# Shaping a minibinder against the redox-sensing repressor Rex

This site on the redox-sensing transcriptional repressor Rex, from Planctomycetota, posed a problem of fitting mixed chemistry: aliphatic and aromatic side chains were spread over helices and loops, alongside a lysine and a few polar groups. The starting point was a helical minibinder of 67 residues.

Target sequence: MYFRALVFLEKNQKDYISSSELAEFVHIKPPQIRKDFSYFGAFGTKGIGYDIKNLINEIQSILKLDSPQKAALIGAGKLGTALCLFPGFKAYGFEISAIFDKDPDKIGKKIGNTTIEDVATVDSLTQRNIKLAILAVPANTAQSTTAELVQAGITGILNLSPCYLDVPPDVKVVTIDIAMELGALPYYI

Starting binder sequence: GKEEAEKVKKEFFEAMKELAEKAKTASKEEKDKLLDEAIEEWKKVIEVVGADPEPFDRFVQLAVYLQ

Computed backbone of the complex, before any changes:
Amino acid sequence: MYFRALVFLEKNQKDYISSSELAEFVHIKPPQIRKDFSYFGAFGTKGIGYDIKNLINEIQSILKLDSPQKAALIGAGKLGTALCLFPGFKAYGFEISAIFDKDPDKIGKKIGNTTIEDVATVDSLTQRNIKLAILAVPANTAQSTTAELVQAGITGILNLSPCYLDVPPDVKVVTIDIAMELGALPYYI
Amino acid sequence: GKEEAEKVKKEFFEAMKELAEKAKTASKEEKDKLLDEAIEEWKKVIEVVGADPEPFDRFVQLAVYLQ
Repeated sequence: MYFRALVFLEKNQKDYISSSELAEFVHIKPPQIRKDFSYFGAFGTKGIGYDIKNLINEIQSILKLDSPQKAALIGAGKLGTALCLFPGFKAYGFEISAIFDKDPDKIGKKIGNTTIEDVATVDSLTQRNIKLAILAVPANTAQSTTAELVQAGITGILNLSPCYLDVPPDVKVVTIDIAMELGALPYYI
Repeated sequence: GKEEAEKVKKEFFEAMKELAEKAKTASKEEKDKLLDEAIEEWKKVIEVVGADPEPFDRFVQLAVYLQ
């Protein structure tokens, strides 16, 4: 949450931010922001605020964001394929490193350097250390596919299917159909 | 520069709004063609603004609706 907001602010040439200013971006109250940052050992300077570049570097180190996190794309339709063109995933430390589809006409074909795999083999993600998935399948198969992803060790899902997903409490789902949450997207990516 | 990127973003958002309006009365086959148009506009805008999340948000919202 904080990391994406700080990266966005740095790109807009902002060097310092107060907890009150950041609260408007991330919808977290200033006392909680100060508490969270003090946990990192990060303290603001009175009258100036927090150094955005220093916060970014400390958050990257603590969360190990200096190596790309791998994600699996589930569904190689028009939307899924178009998302592979987005340079923002790599720019924010993510890489689509596995692609799955059920259509036998697509399995075996490549998007860039990545071969489309049969969705029946998503359990292979367990040993590939891929914990993030982008779900771009039709609504009628979304829940069953999600269940398989969770069993394969997926803990974060970007849900591009127009349906609500039922997942265990330790799995995080971000659903695009919640437009208010999309308005905060600069803070998550 | 910065002004050119904002101009390209404005054009992209106008294109997305236009496609969204057409989608309200579109058949499934027409929605598929509109998705092709949205993808082409998406390709154009990311060449200029790259990782900017605002065009990404708008594109994904519309593309999900068009599927």

All structures and binding outcomes here were computed predictions, and none was measured. Each variant was made from, and compared with, the best design up to that point, called the template.

## 1. Positions 42 and 56

With tyrosine in place of Trp42 in helix 2 and threonine in place of Phe56 in helix 3, the binder was inferior by the score. Tyr42 still lay against target Phe86, but Thr56 kept none of the phenylalanine's contacts with target Leu83, Phe86 and Phe89, and the binder shifted. A small polar side chain probably covered this nonpolar patch poorly, although neither edit was tested alone.

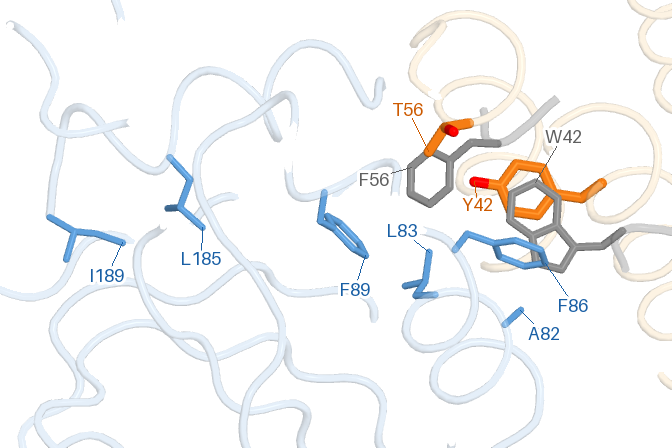
Threonine in place of Phe56 and tyrosine in place of Trp42 near target Leu83, Phe86 and Phe89, with old side chains gray, new ones orange and target residues blue. Dashes in these pictures mark polar contacts in a single prediction; the text follows the consensus of the predictions, so the two can differ.

## 2. Positions 35, 36 and 51

This variant carried glutamate in place of Leu35 and Asp36 in helix 2, and of Ala51 in the following loop. The modelled interface deteriorated sharply. Glu35 and Glu36 both touched target Lys78, and Glu36 preserved a salt bridge, but binder Asp32 lost its own. Glu51 met target Pro87 and Gly88 and gave up the backbone hydrogen bond to target Tyr92. The added charge may have displaced existing polar contacts as the binder moved.

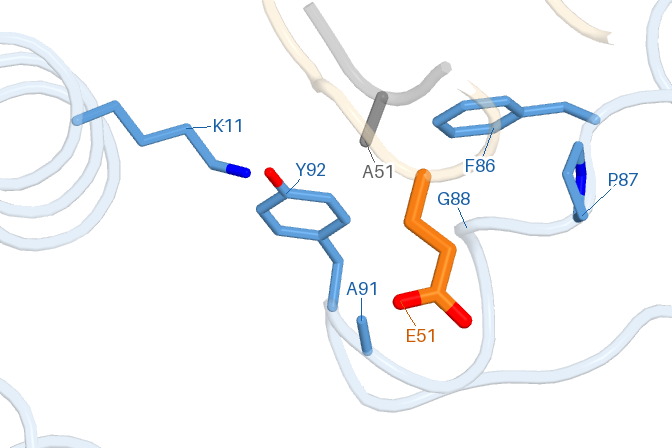
Glutamate in place of Ala51, with target Pro87, Gly88 and Tyr92.

## 3. Positions 32, 35 and 50

Glutamate in place of Asp32, glutamine in place of Leu35 and alanine in place of loop residue Gly50 were strongly disfavored by the calculation. In the template, Asp32 and Leu35 had engaged target Lys78, while Gly50 grazed target Phe86 and Pro87. The variant could not be placed reliably, so its contacts offered no explanation.

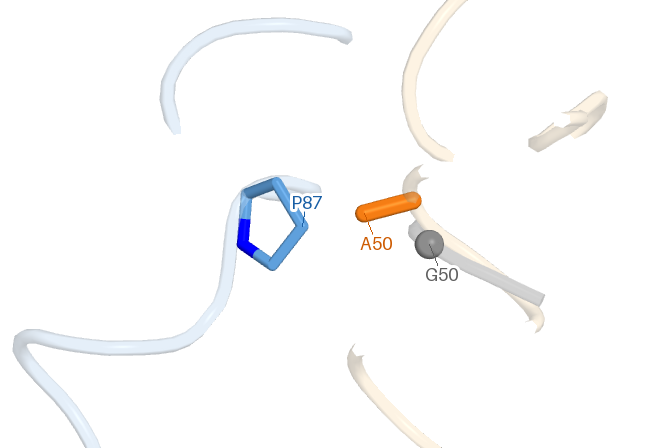
Alanine in place of Gly50 near target Pro87, overlaid on the template's pose.

## 4. Positions 59, 60 and 64

Helix 3 received leucine in place of Phe59 and threonine in place of both Val60 and Val64, and the modelled interface deteriorated. Leu59 still reached target Leu79 but no longer Ala82. Both valines had touched target Ile176, whereas the threonines settled against target Leu160 and Pro162. Threonine resembles valine in shape, but its hydroxyl probably suited these nonpolar neighbors less well.

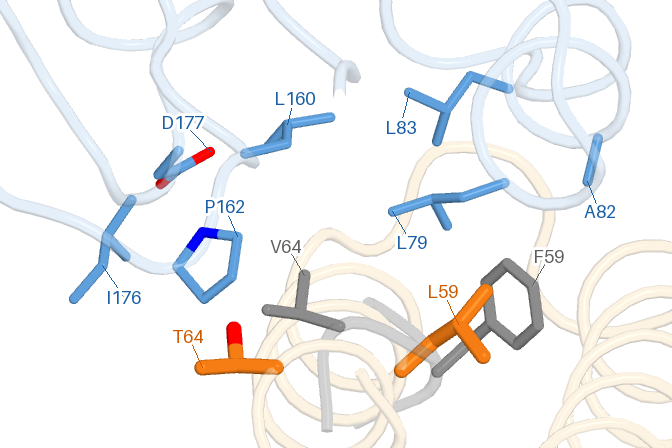
Threonine in place of Val64 and leucine in place of Phe59, with target Leu79, Leu160, Pro162 and Ile176.

## 5. Positions 53 and 60

With leucine in place of both Pro53 and Val60 in helix 3, the variant was superior by the score and became the template. Proline had only brushed target Tyr92, but Leu53 rested against target Arg4, Phe86 and Tyr92. Leu60 kept the valine's contact with target Ile176 and added Leu83 and Leu160. Greater nonpolar reach plausibly helped, though the two contributions could not be separated.

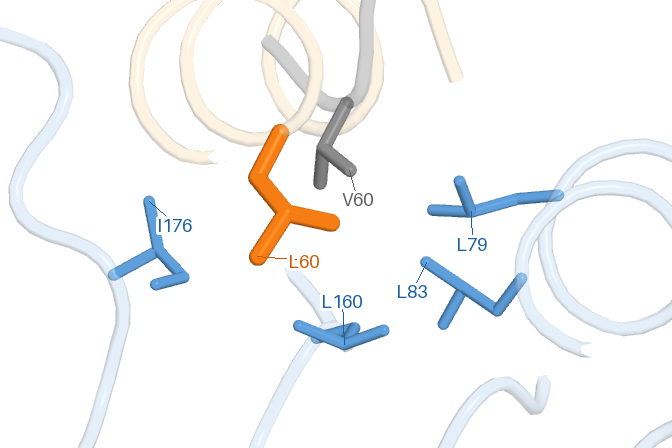
Leucine in place of Val60, with target Leu83, Leu160 and Ile176.

## 6. Positions 53, 54 and 59

The edits, all in helix 3, were phenylalanine in place of Leu53, histidine in place of Glu54 and tyrosine in place of Phe59. The result was far inferior by the score, with no dependable binding geometry. Leu53 had lain by target Phe86 and Tyr92 and Phe59 by target Leu79, while Glu54 had no regular partner. Crowding by larger side chains was one possible cause.

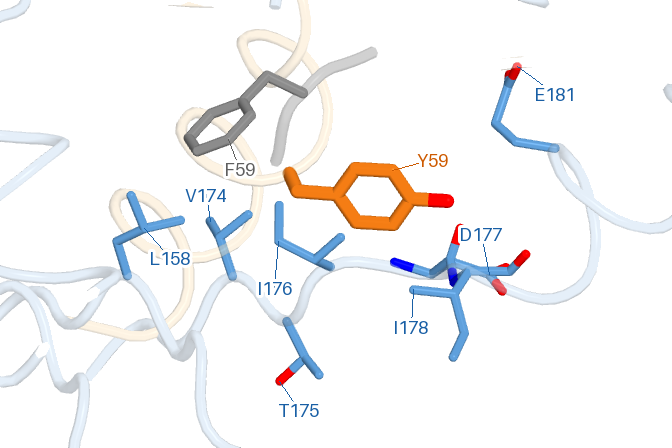
Tyrosine in place of Phe59, overlaid on the template's pose, with target Leu158, Ile176 and Ile178.

## 7. Positions 17, 19 and 61

Arginine in place of Lys17 and isoleucine in place of Leu19, in helix 1, accompanied lysine in place of Gln61 in helix 3. The modelled interface improved, and all three were carried forward. Neither helix 1 position touched the target consistently, before or after. Gln61 had skimmed target Ile176, whereas Lys61 lay against target Met180, perhaps through its long aliphatic stem. The binder also shifted and lost a salt bridge from its Asp57 to target Arg4, so the contacts explained the gain only partly.

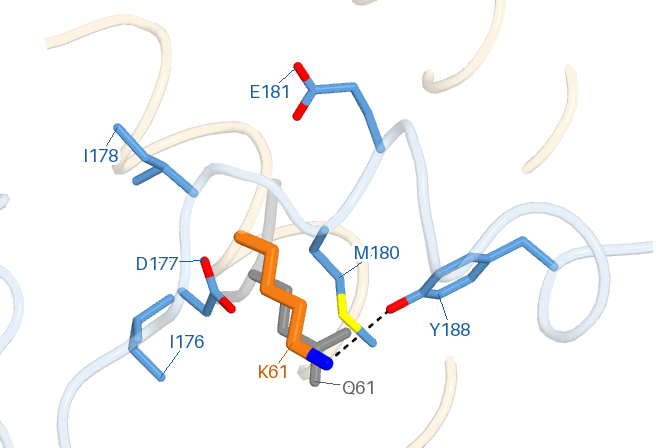
Lysine in place of Gln61, with target Ile176, Ile178 and Met180.

## 8. Positions 51, 53 and 65

Glycine in place of Ala51, valine in place of Leu53 and tryptophan in place of Tyr65 were disfavored by the calculation. Gly51 kept the backbone hydrogen bond to target Tyr92 without the alanine's packing, and Val53 no longer reached target Phe86. Near the end of helix 3, Trp65 met target Ile178 more fully than tyrosine had, but apparently did not compensate.

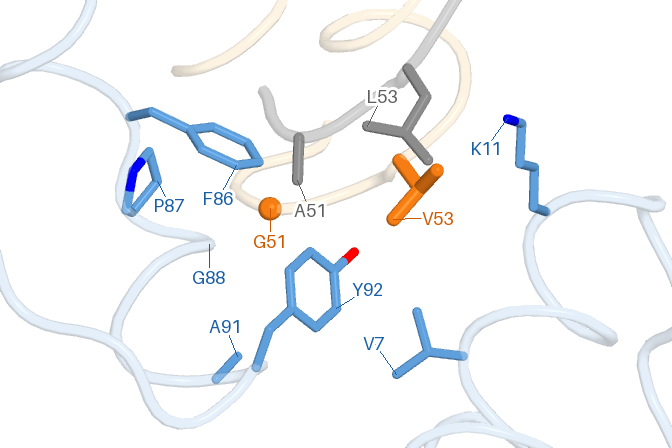
Glycine in place of Ala51 and valine in place of Leu53, with target Phe86 and Tyr92.

## 9. Positions 43, 52 and 54

This variant had glutamine in place of Lys43 in helix 2 and lysine in place of both Asp52 and Glu54, around the start of helix 3. It was markedly inferior by the score, and its position on the target was uncertain. Lys43 had leaned on target Leu85, while the two acids made little contact. Acidic residues often stabilize a helix's amino end, so reversing their charge may have unsettled the binder itself.

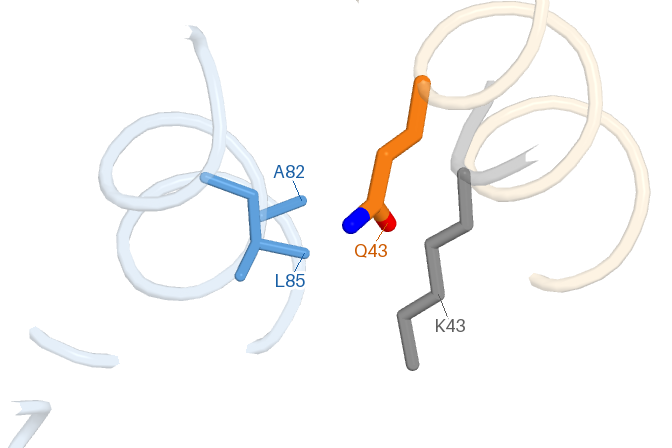
Glutamine in place of Lys43 near target Ala82 and Leu85, overlaid on the template's pose.

## 10. Positions 53, 63 and 67

With asparagine in place of Leu53, tyrosine in place of Ala63 in helix 3 and tryptophan in place of the terminal Gln67, the modelled interface deteriorated greatly. No trustworthy arrangement emerged. Leu53 had covered target Phe86 and Tyr92, Ala63 and Gln67 had touched target Leu79, and Gln67 had hydrogen-bonded to the backbone of target Leu160. Either polarity beside the aromatic rings or bulk beside Leu79 could have been responsible.

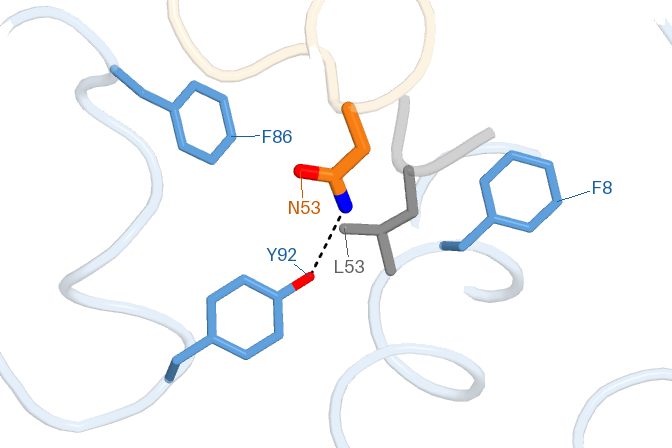
Asparagine in place of Leu53, with target Phe8, Phe86 and Tyr92.

## 11. Positions 61, 65 and 67

Alanine in place of Lys61, serine in place of Tyr65 and methionine in place of Gln67 were heavily disfavored by the calculation. The two shortened side chains lost contact with target Met180 and Ile178. Met67 still touched target Leu79 but, lacking the amide, made no hydrogen bond to target Leu160. Binder Ile46, Phe59 and Leu60 also lost contacts, suggesting a loosening that spread beyond the edited end.

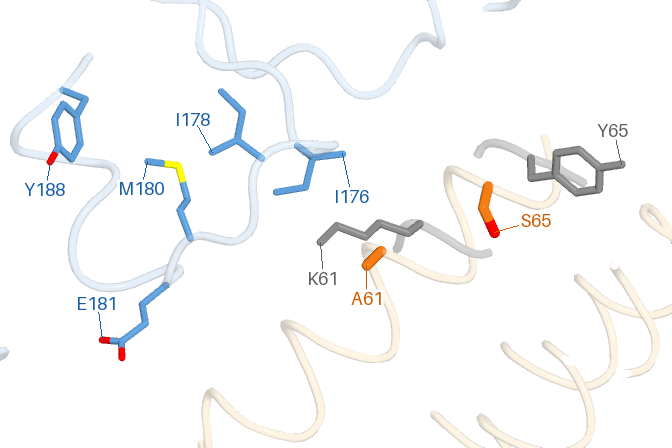
Alanine in place of Lys61 and serine in place of Tyr65, with target Ile178 and Met180.

## 12. Positions 42 and 64

The variant with leucine in place of Trp42 and isoleucine in place of Val64 was far inferior by the score. Tryptophan had rested on target Phe86, but Leu42 merely grazed target Ala82. Ile64 retained target Leu160 and Ile176 while losing Ile178. As the binder moved, helix 3 also lost contacts with target Leu79 and Leu83. Both replacements were hydrophobic, which pointed to shape and size as the likely problem.

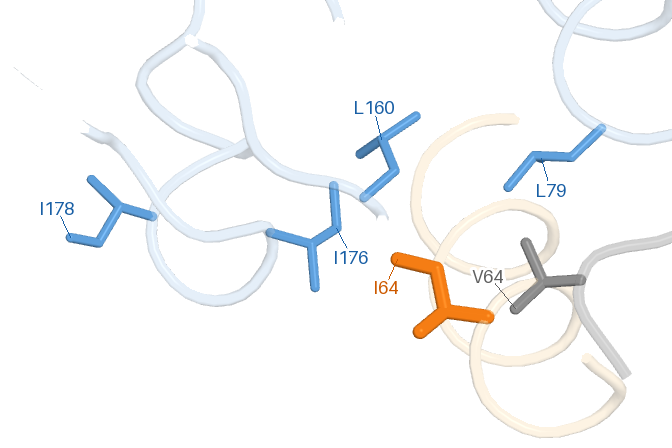
Isoleucine in place of Val64, with target Leu160, Ile176 and Ile178.

## 13. Positions 57, 60 and 64

Helix 3 took lysine in place of Asp57, alanine in place of Leu60 and threonine in place of Val64. The calculation disfavored the combination. Lys57 gained only a glancing contact with target Ala179, while Ala60 lost target Leu83 and scarcely reached Leu160 and Ile176. Thr64 exchanged the valine's packing for contact with target Pro162 and a hydrogen bond to the Leu160 backbone, which seemingly did not repay the lost nonpolar burial.

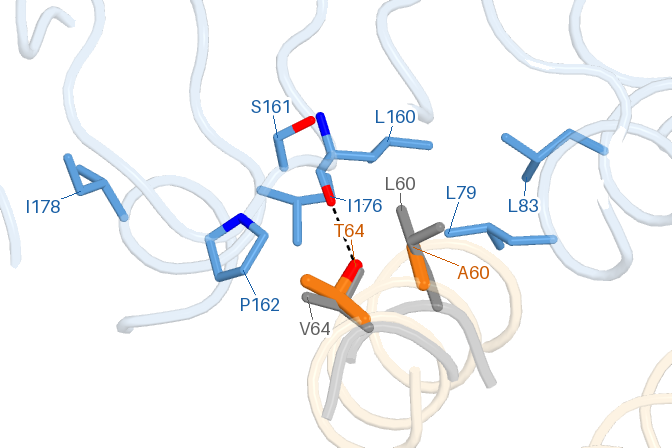
Threonine in place of Val64 and alanine in place of Leu60, with target Leu83, Leu160, Pro162 and Ile176.

## 14. Positions 35, 50, 61 and 63

Methionine in place of Leu35, glutamate in place of Gly50, leucine in place of Lys61 and tyrosine in place of Ala63 were introduced together. The modelled interface deteriorated severely, leaving no reliable contacts to inspect. Ala63 had sat against target Leu79, and this second setback involving tyrosine hinted at limited room there, although other edits accompanied it both times.

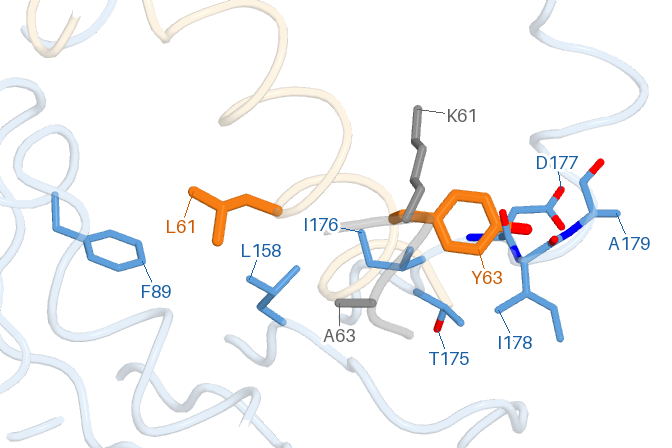
Tyrosine in place of Ala63 and leucine in place of Lys61, overlaid on the template's pose, with target Phe89, Ile176 and Ile178.

## 15. Positions 50 and 58

With tryptophan in place of Gly50 in the loop and methionine in place of Arg58 in helix 3, the variant was inferior by the score. Both positions had been marginal to the interface. Now Trp50 met target Lys11 and Pro87, and Met58 met target Leu185 and Tyr188. These gains did not explain the result, which may have reflected the binder's shift or the loss of a flexible glycine.

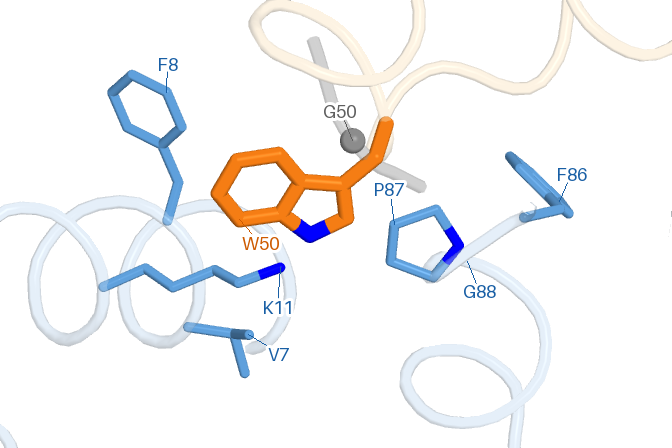
Tryptophan in place of Gly50 near target Lys11 and Pro87, with the template overlaid on the variant's pose.

## 16. Positions 16, 51, 56 and 63

Leucine in place of both Met16 and Phe56, with glycine in place of both Ala51 and Ala63, was favored by the calculation, and all four edits were kept. Position 16, in helix 1, remained without steady contact. Gly51 preserved the hydrogen bond to target Tyr92, Leu56 kept target Phe86 but lost Leu83, and Gly63 only brushed target Leu79. Meanwhile, binder Trp42 gained packing against target Ala82 and a hydrogen bond to its backbone. Smaller side chains may have allowed closer seating, although that bond had also appeared in disfavored variants.

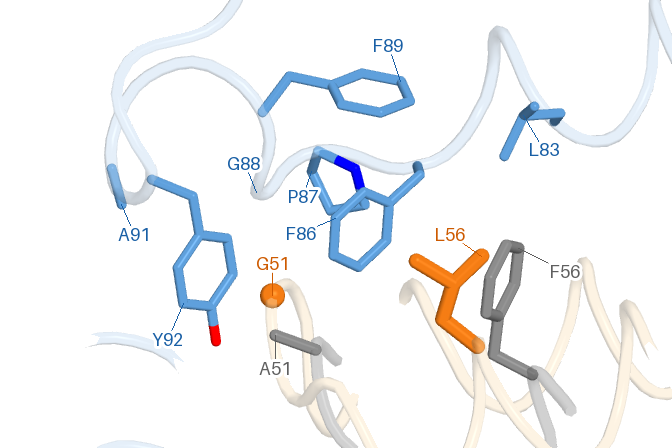
Glycine in place of Ala51 and leucine in place of Phe56, with target Leu83, Phe86 and Tyr92.

## The resulting design

Variant 16 was the best overall and was far superior by the score to the starting binder. Its interface was predicted with confidence and included helix 1, where Phe13, Arg17 and Ala20 covered target Leu185, Pro186 and Ile189.

Final binder sequence: GKEEAEKVKKEFFEALREIAEKAKTASKEEKDKLLDEAIEEWKKVIEVVGGDLEPLDRFLKLGVYLQ

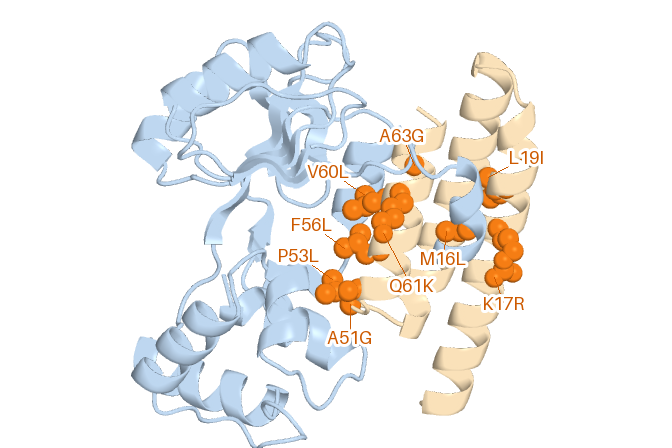
The final complex, with the target pale blue, the binder pale orange and side chains that differ from the start as orange spheres.

## What the predictions favored

Because edits always came in groups, preferences at single positions remained inferences. The predictions favored a fitted nonpolar core on the binder: tryptophan at 42 and leucines at 53 and 56 around target Phe86, phenylalanine at 59 against target Leu79, leucine at 60 between target Leu83 and Leu160, and valine at 64 against target Leu160 and Ile176.

Around that core, the favored designs kept Asp32, Leu35 and Asp36 beside target Lys78, lysine at 61 along the target's nonpolar surface, and hydrogen bonds from the backbone at 51 to target Tyr92 and from Gln67 to target Leu160. Positions 50, 51 and 63 fared best when small.

The predictions argued against short or polar side chains at 53, 56 and 60, replacement of Trp42 or Val64, aromatic bulk at 50, 53 or 63, and charge reversal at 52 and 54. Fit appeared to matter more to this target than simply adding contacts.